Q: The target is a type II toxin-antitoxin system RelE/ParE family toxin from Pasteurellaceae.

Target sequence: MVVKLFWEAQAQQDREQIFHYFFEHAGLALADQVDAKFEEMAQLLQQNPQLGKKVREVSSRYRKLIVPHFPFILIYVLEKESLIILRVLHSARKLASNY

Starting minibinder: GKNLFYEELSPKDKKIYLKIRDKLREGFKDYPDIKPHLFAYDDGEEVVFFYALEASSGKVALLNVIDEDFDVEEIVKEALEILNQ

Predicted complex (target, then binder):
Amino acid sequence: MVVKLFWEAQAQQDREQIFHYFFEHAGLALADQVDAKFEEMAQLLQQNPQLGKKVREVSSRYRKLIVPHFPFILIYVLEKESLIILRVLHSARKLASNY
Amino acid sequence: GKNLFYEELSPKDKKIYLKIRDKLREGFKDYPDIKPHLFAYDDGEEVVFFYALEASSGKVALLNVIDEDFDVEEIVKEALEILNQ
């Protein structure tokens, strides 16, 4: 096991903004479970960094991890021994048709 | 894009929101231990709705995309399998 996991500052801010939205709407329990899912996804990537799809065809080192029935994705890069999560984004697409 | 609260929705999208919300509430009326939550997200082209189901235990079923033509009985069945064992 060798890959170090990092969350970039913008990804941390994404998590905080998402947490605040769900907390305001639905309370602590839901917000906690959504945020815990992000951590679970990151740990999955740490163990299998190629699990996500490439974002761009050839020139991009960016990847995205998509999870069925979960409307957020992680944007990340793999740099030698580091997995760096750059963003947590809401998927705007209708996920049932794609995944 | 950005997540939206109800008061930020257009009049058309407010009507759709309320229709989905009321149908979810009606579907769960006999299951007071399960609270449906409805959320909105603006992707820059259209508003997308998604939902979560929260049990009184604190357990949460996964968020899914939803529109006004959804099958509420299917959602209730799935919720009971996941949240109430």

A: All structures and binding effects here are computed predictions, untested by experiment.

Q: What does E78I do to the starting binder?

A: It is predicted to leave binding about the same. E78, in the binder's second helix, has no steady contact with the target, and the variant cannot be placed reliably enough to show what isoleucine does. The change is not kept.

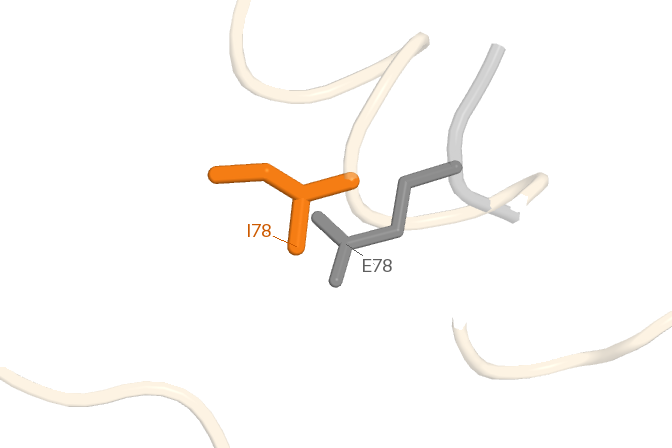
E78I is shown with the old side chain gray and the new one orange; target residues, blue in close-ups, are too distant to be drawn here. Each close-up shows one of several predicted models, with close polar atoms joined by dashes; the discussion ignores those that don't recur across predictions.

Q: What about H37P, Y41F and L62F together?

A: They are predicted to impair binding and are dropped. In the binder's first strand, H37 rests against target A26 and L30, and Y41 against target H90; L62, in the third strand, meets target H69. The variant has no dependable placement. Proline may disturb the strand, but the changes cannot be separated here.

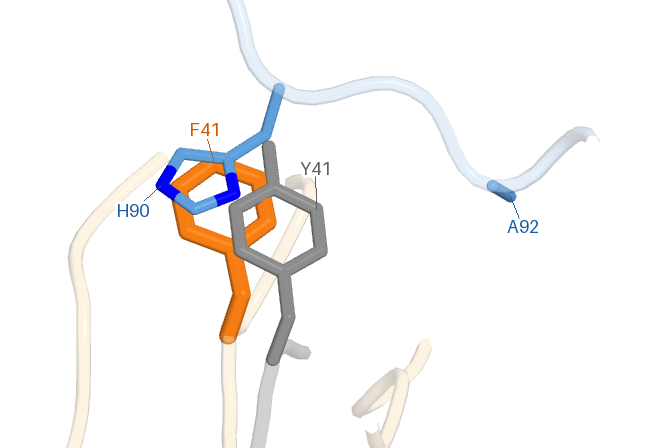
Y41F is shown with target H90 and A92.

Q: And N3Y?

A: The modelled interface improves greatly, making this the best design so far. Asparagine in this binder loop contacts only target Y21, whereas tyrosine also reaches I18, F72 and H90. The large ring probably covers a hydrophobic and aromatic patch that a small amide leaves exposed.

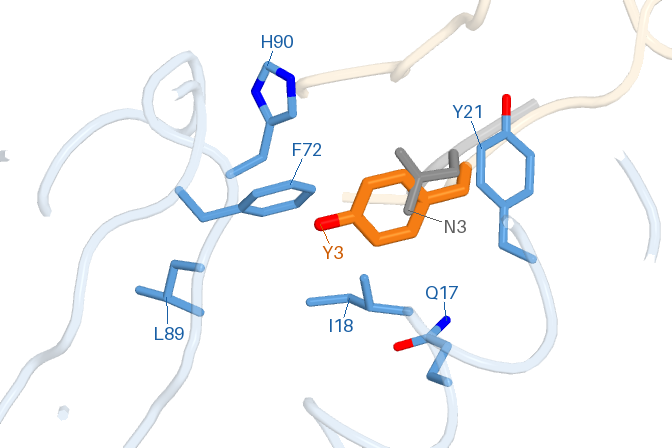
N3Y is shown among target Q17, I18, Y21, F72, L89 and H90.

Q: With N3Y carried forward, how does Y41V fare?

A: It is predicted to be harmful, so tyrosine stays. In the best design so far, binder Y41 lies against target H90 and R93. Valine keeps only H90, suggesting that it is too short to span this surface.

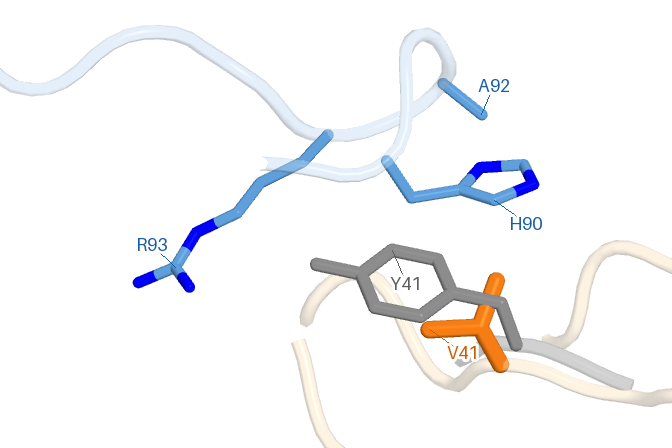
Y41V appears beside target H90, A92 and R93.

Q: What happens with V72I, E78I and E81K?

A: The modelled interface is essentially unchanged, and none is kept. All sit in the binder's second helix, without lasting target contact before or after, which may be why even a charge reversal makes little difference.

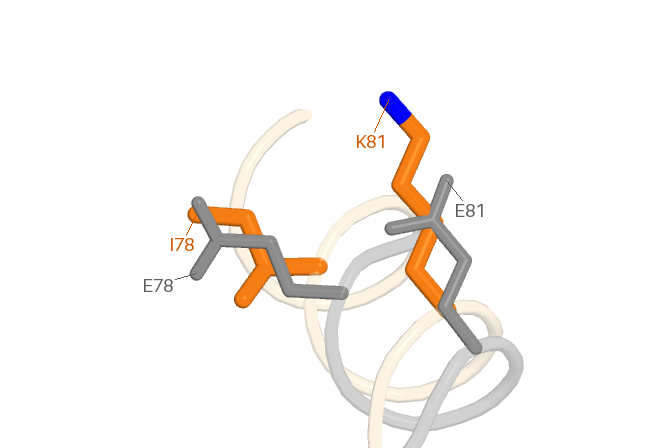
E78I and E81K are shown with no target residue near enough to draw.

Q: What if the binder takes Y3Q?

A: That is predicted to impair binding severely. Tyrosine contacts target I18, Y21, F72 and H90, while the glutamine variant finds no reliable position. Like the original asparagine, glutamine offers a polar amide, which supports the idea that this patch prefers a broad ring. Y3 stays.

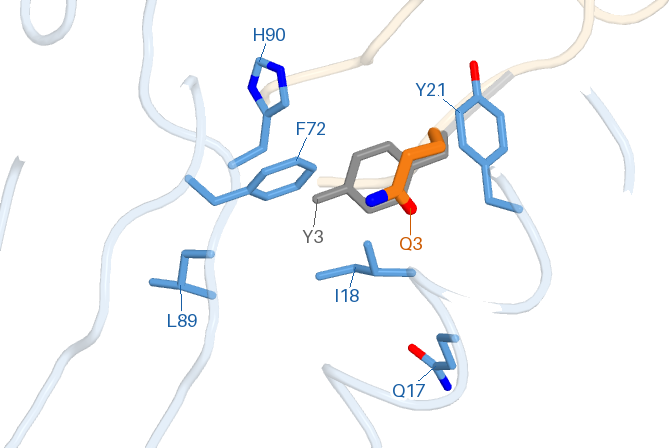
Y3Q is shown among target Q17, I18, Y21, F72, L89 and H90.

Q: How about Y17R?

A: The modelled interface deteriorates, and the change is discarded. Tyrosine and arginine at this position in the binder's first helix both just graze target H25, so the contacts do not explain the loss.

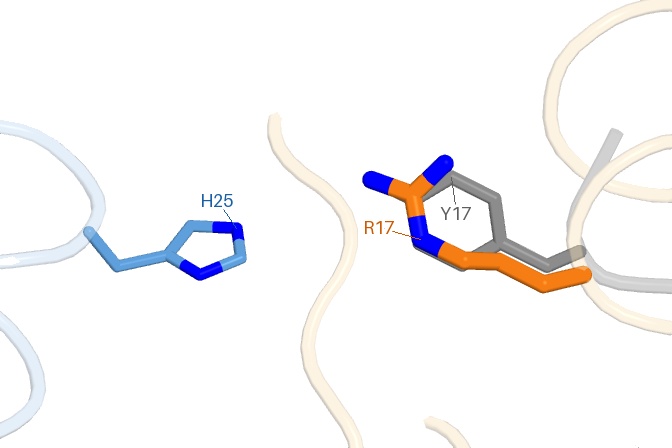
Y17R appears near target H25.

Q: Does P11E make a difference?

A: It is predicted to be harmless but brings no gain, and is left out. Neither proline nor glutamate at this site in the binder's first helix makes steady contact with the target.

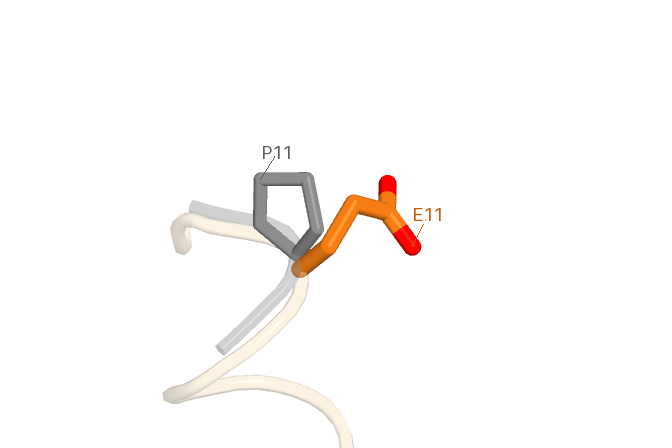
P11E is shown with no target residue within drawing range.

Q: What do L38F, D43L and V48K do together?

A: They are predicted to be very harmful and are dropped. Binder L38, in the first strand, has a backbone hydrogen bond with target H25. Binder D43, in a loop, brushes target A92 and R93, and V48, in the second strand, sits against target A92. The variant's placement is uncertain. Lysine at 48 might be unwelcome near the target's positive R93 and K94, but that change is not isolated.

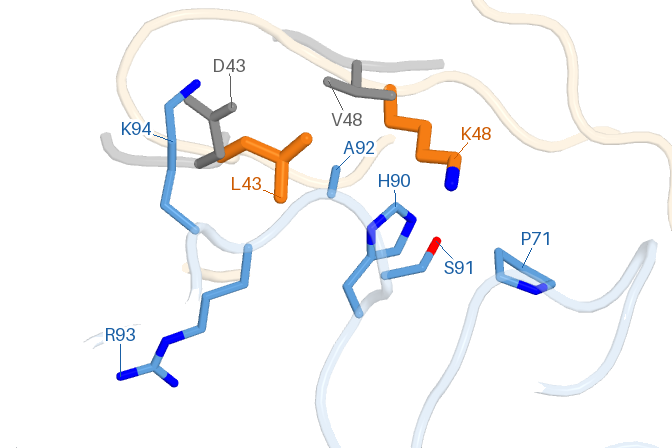
V48K and D43L, laid onto the earlier design's pose, are shown with target P71, H90, S91, A92, R93 and K94.

Q: And Y3F with L53F and V65P?

A: The modelled interface deteriorates sharply, so none is kept. Binder F3 retains target Y21, F72 and H90 but loses I18. In a binder loop, V65P removes light contacts with target P71, H90 and S91, while position 53 in the second strand has no steady contact either way. Binder V48 also loses target A92. The missing hydroxyl, a loop constrained by proline or extra bulk at 53 could each contribute.

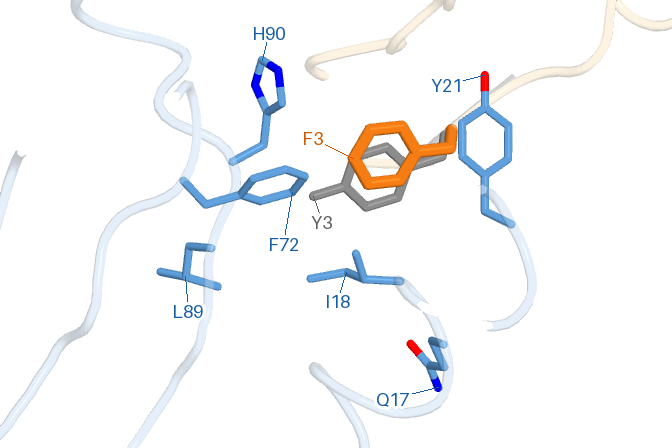
Y3F is shown among target Q17, I18, Y21, F72, L89 and H90.

Q: What does L53M do alone?

A: Predicted binding holds about level, and leucine is retained. One hydrophobic side chain replaces another of similar size in the binder's second strand, and neither engages the target steadily.

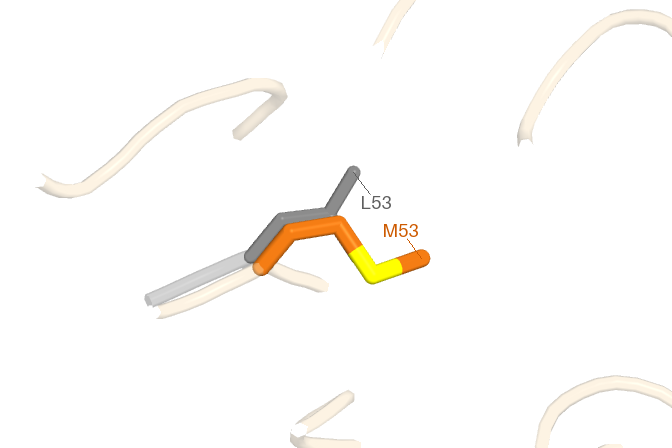
L53M is shown with no target residue close enough to include.

Q: How does D43W fare?

A: It is predicted to be neutral and is not adopted. Tryptophan settles against target A92 and R93, which aspartate only skims, and binder F50 gains contact with target F72. Added contact need not mean a better design; perhaps it is offset by losing a negative charge beside a positive target loop.

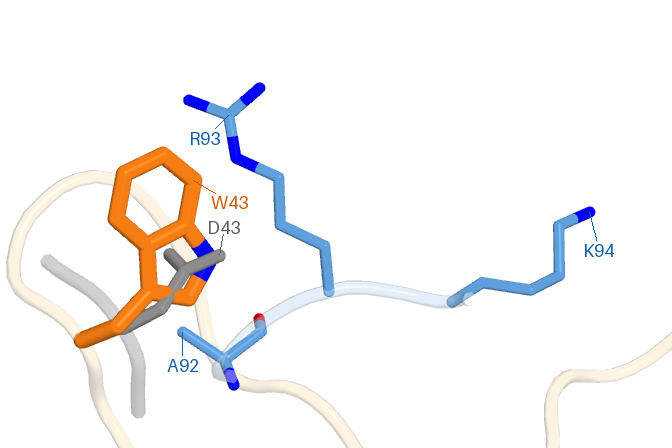
D43W appears beside target A92, R93 and K94.

Q: What about Y51P, E78I and E81K?

A: Together they are predicted to improve binding, and they join N3Y in the best design so far. Binder I78 now rests against target H69, where glutamate had no steady contact. Positions 51, in the second strand, and 81 still have none. Elsewhere, binder L62 gains the hydrophobic target residues F22, V34 and F70, while binder L63 loses target F70 and P71, and binder V48 loses target A92.

The benefit may come from seating L62 more fully. Since E78I and E81K made little difference alongside V72I, proline may help rearrange the binder, but no design tests Y51P alone, so the credit belongs to the combination.

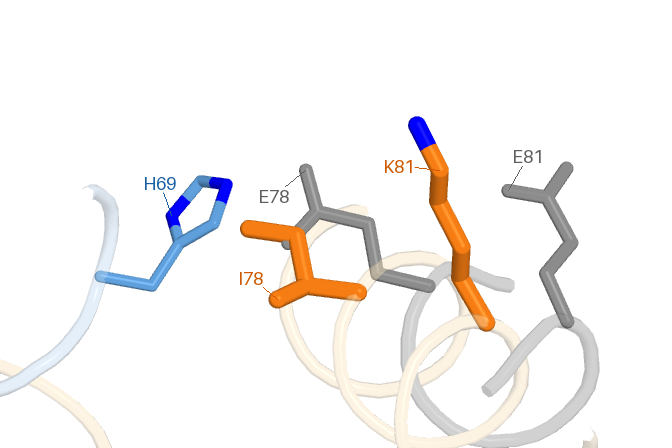
E78I and E81K are shown with target H69, with the old binder laid onto the new pose.

Q: From that design, what does F39V do?

A: It is predicted to be highly harmful and is rejected. F39, in the binder's first strand, nestles among target Y21, F22, H25, A26 and L30, all in helices. With valine, no trustworthy arrangement emerges. A small side chain probably cannot fill the space the ring occupies.

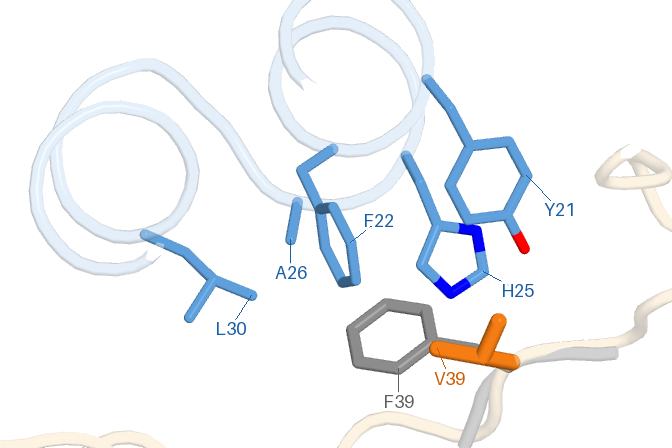
F39V is shown among target Y21, F22, H25, A26 and L30.

Q: And F39I?

A: This too is predicted to impair binding greatly, so F39 stays. Isoleucine is larger than valine, yet the variant again cannot be reliably placed against the helical patch. Hydrophobicity alone seems insufficient: the site appears to need the reach and flat face of phenylalanine.

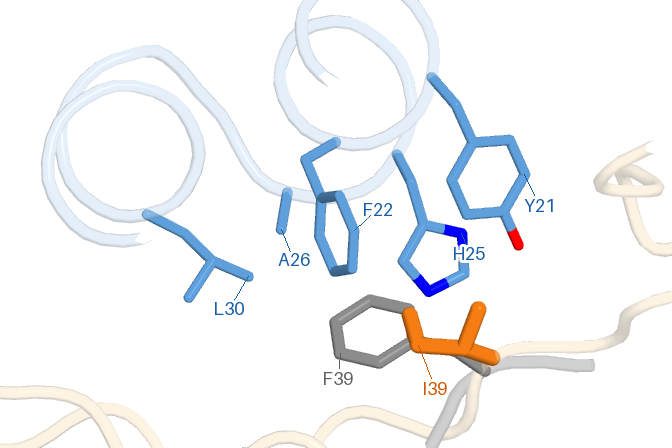
F39I is shown among target Y21, F22, H25, A26 and L30.

Q: What follows from F5L, L62K and N64E?

A: The modelled interface deteriorates badly, and all are dropped. Binder F5, in a loop, lies against target Y21, E24 and H25, and binder L62 against target F22, V34, F70, P71 and F72. Binder N64, also in a loop, shares a backbone-to-backbone hydrogen bond with target H69, contacts P71 and hydrogen bonds to S91. The variant's contacts cannot be read with confidence. Burying lysine's charge in a hydrophobic patch is a plausible cause, though the other changes may matter too.

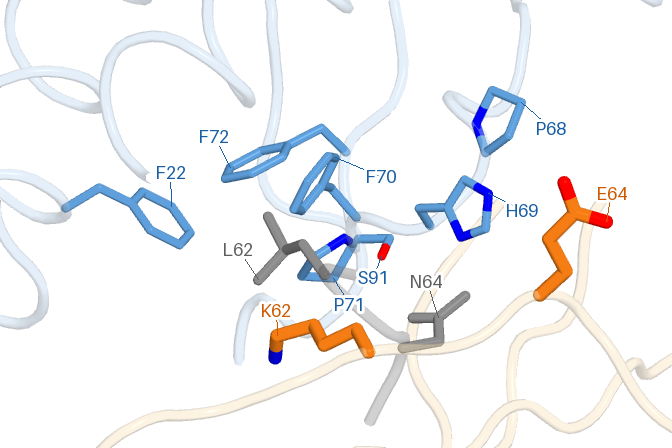
L62K and N64E appear with target F22, P68, H69, F70, P71, F72 and S91.

Q: How about Y41Q?

A: Glutamine is predicted to be very harmful there and is not kept. The tyrosine lies against target H90 and R93, whereas the variant has no convincing placement. Histidine and arginine both pair well with aromatic rings, and a flexible amide is probably a poor substitute.

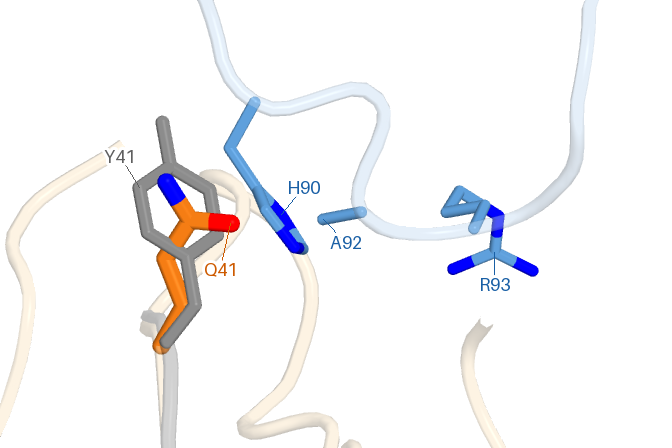
Y41Q appears beside target H90, A92 and R93.

Q: What do Y17R, L63F and N64I do?

A: This set is predicted to impair binding severely and is discarded. Binder Y17 only grazes target H25, and loop residue L63 only grazes target H69 and P71, but N64 has its hydrogen bonds to target H69 and S91 and its contact with P71. Where the variant sits is unclear. Isoleucine cannot make side-chain hydrogen bonds, which may matter, but Y17R was already unfavorable alone and L63F adds bulk.

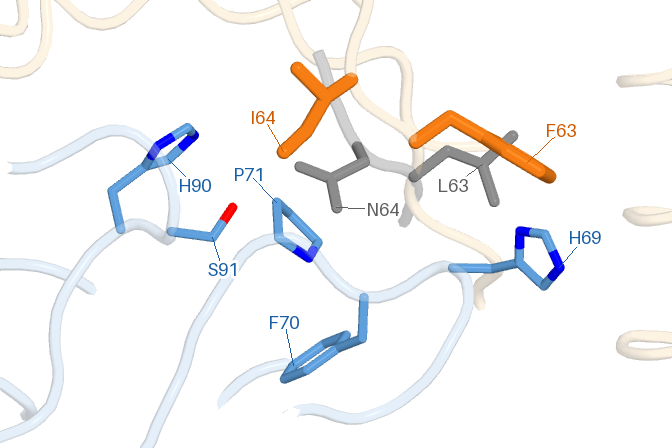
N64I and L63F are shown with target H69, F70, P71, H90 and S91.

Q: And Y41F by itself?

A: It is predicted to be harmless, without a gain, so Y41 remains. Phenylalanine preserves the contacts with target H90 and R93, although binder N64 loses its hydrogen bond to target S91. Set beside valine and glutamine, this suggests that the ring matters more than the hydroxyl.

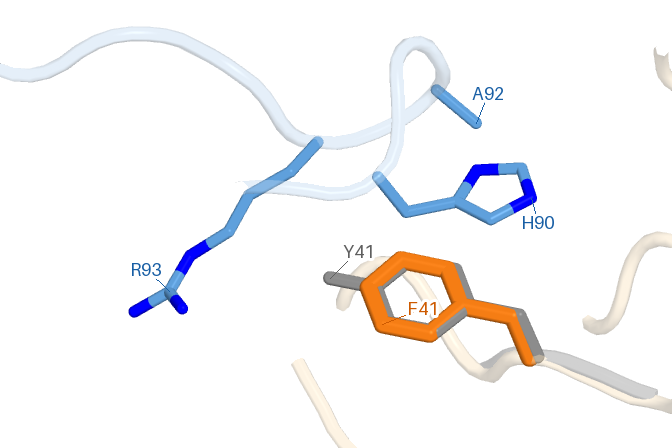
Y41F appears beside target H90, A92 and R93.

Q: Which design is best overall?

A: The one carrying N3Y, Y51P, E78I and E81K. It is predicted to bind far better than the starting design, and its interface is modelled with confidence.

Final sequence: GKYLFYEELSPKDKKIYLKIRDKLREGFKDYPDIKPHLFAYDDGEEVVFFPALEASSGKVALLNVIDEDFDVEEIVKIALKILNQ

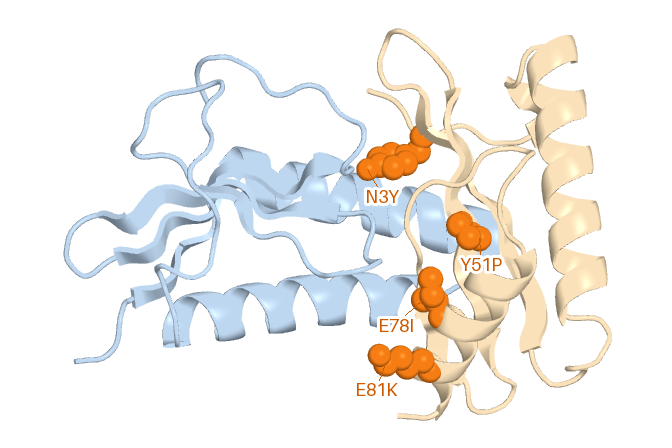
The final complex shows the target in pale blue and the binder in pale orange, with side chains that differ from the start as orange spheres.

Q: What does this target want from a binder?

A: The predictions favor aromatic rings at binder positions 3, 39 and 41: tyrosine at 3 against target I18, Y21, F72 and H90; phenylalanine at 39 against the helical patch around target F22; and tyrosine or phenylalanine at 41 against target H90 and R93.

They also favor leucine at 62 in the hydrophobic patch around target V34 and F70, asparagine at 64 bonding to target H69 and S91, and the combination of P51, I78 and K81, although this evidence comes from grouped changes. In the final model, backbone hydrogen bonds link the binder to target Y21, H25 and Q33, and binder D43 forms a salt bridge with target K94.

The predictions argue against amides at binder positions 3 or 41, valine at 39 or 41, isoleucine at 39 and arginine at 17, and more tentatively against lysine at 48 or 62.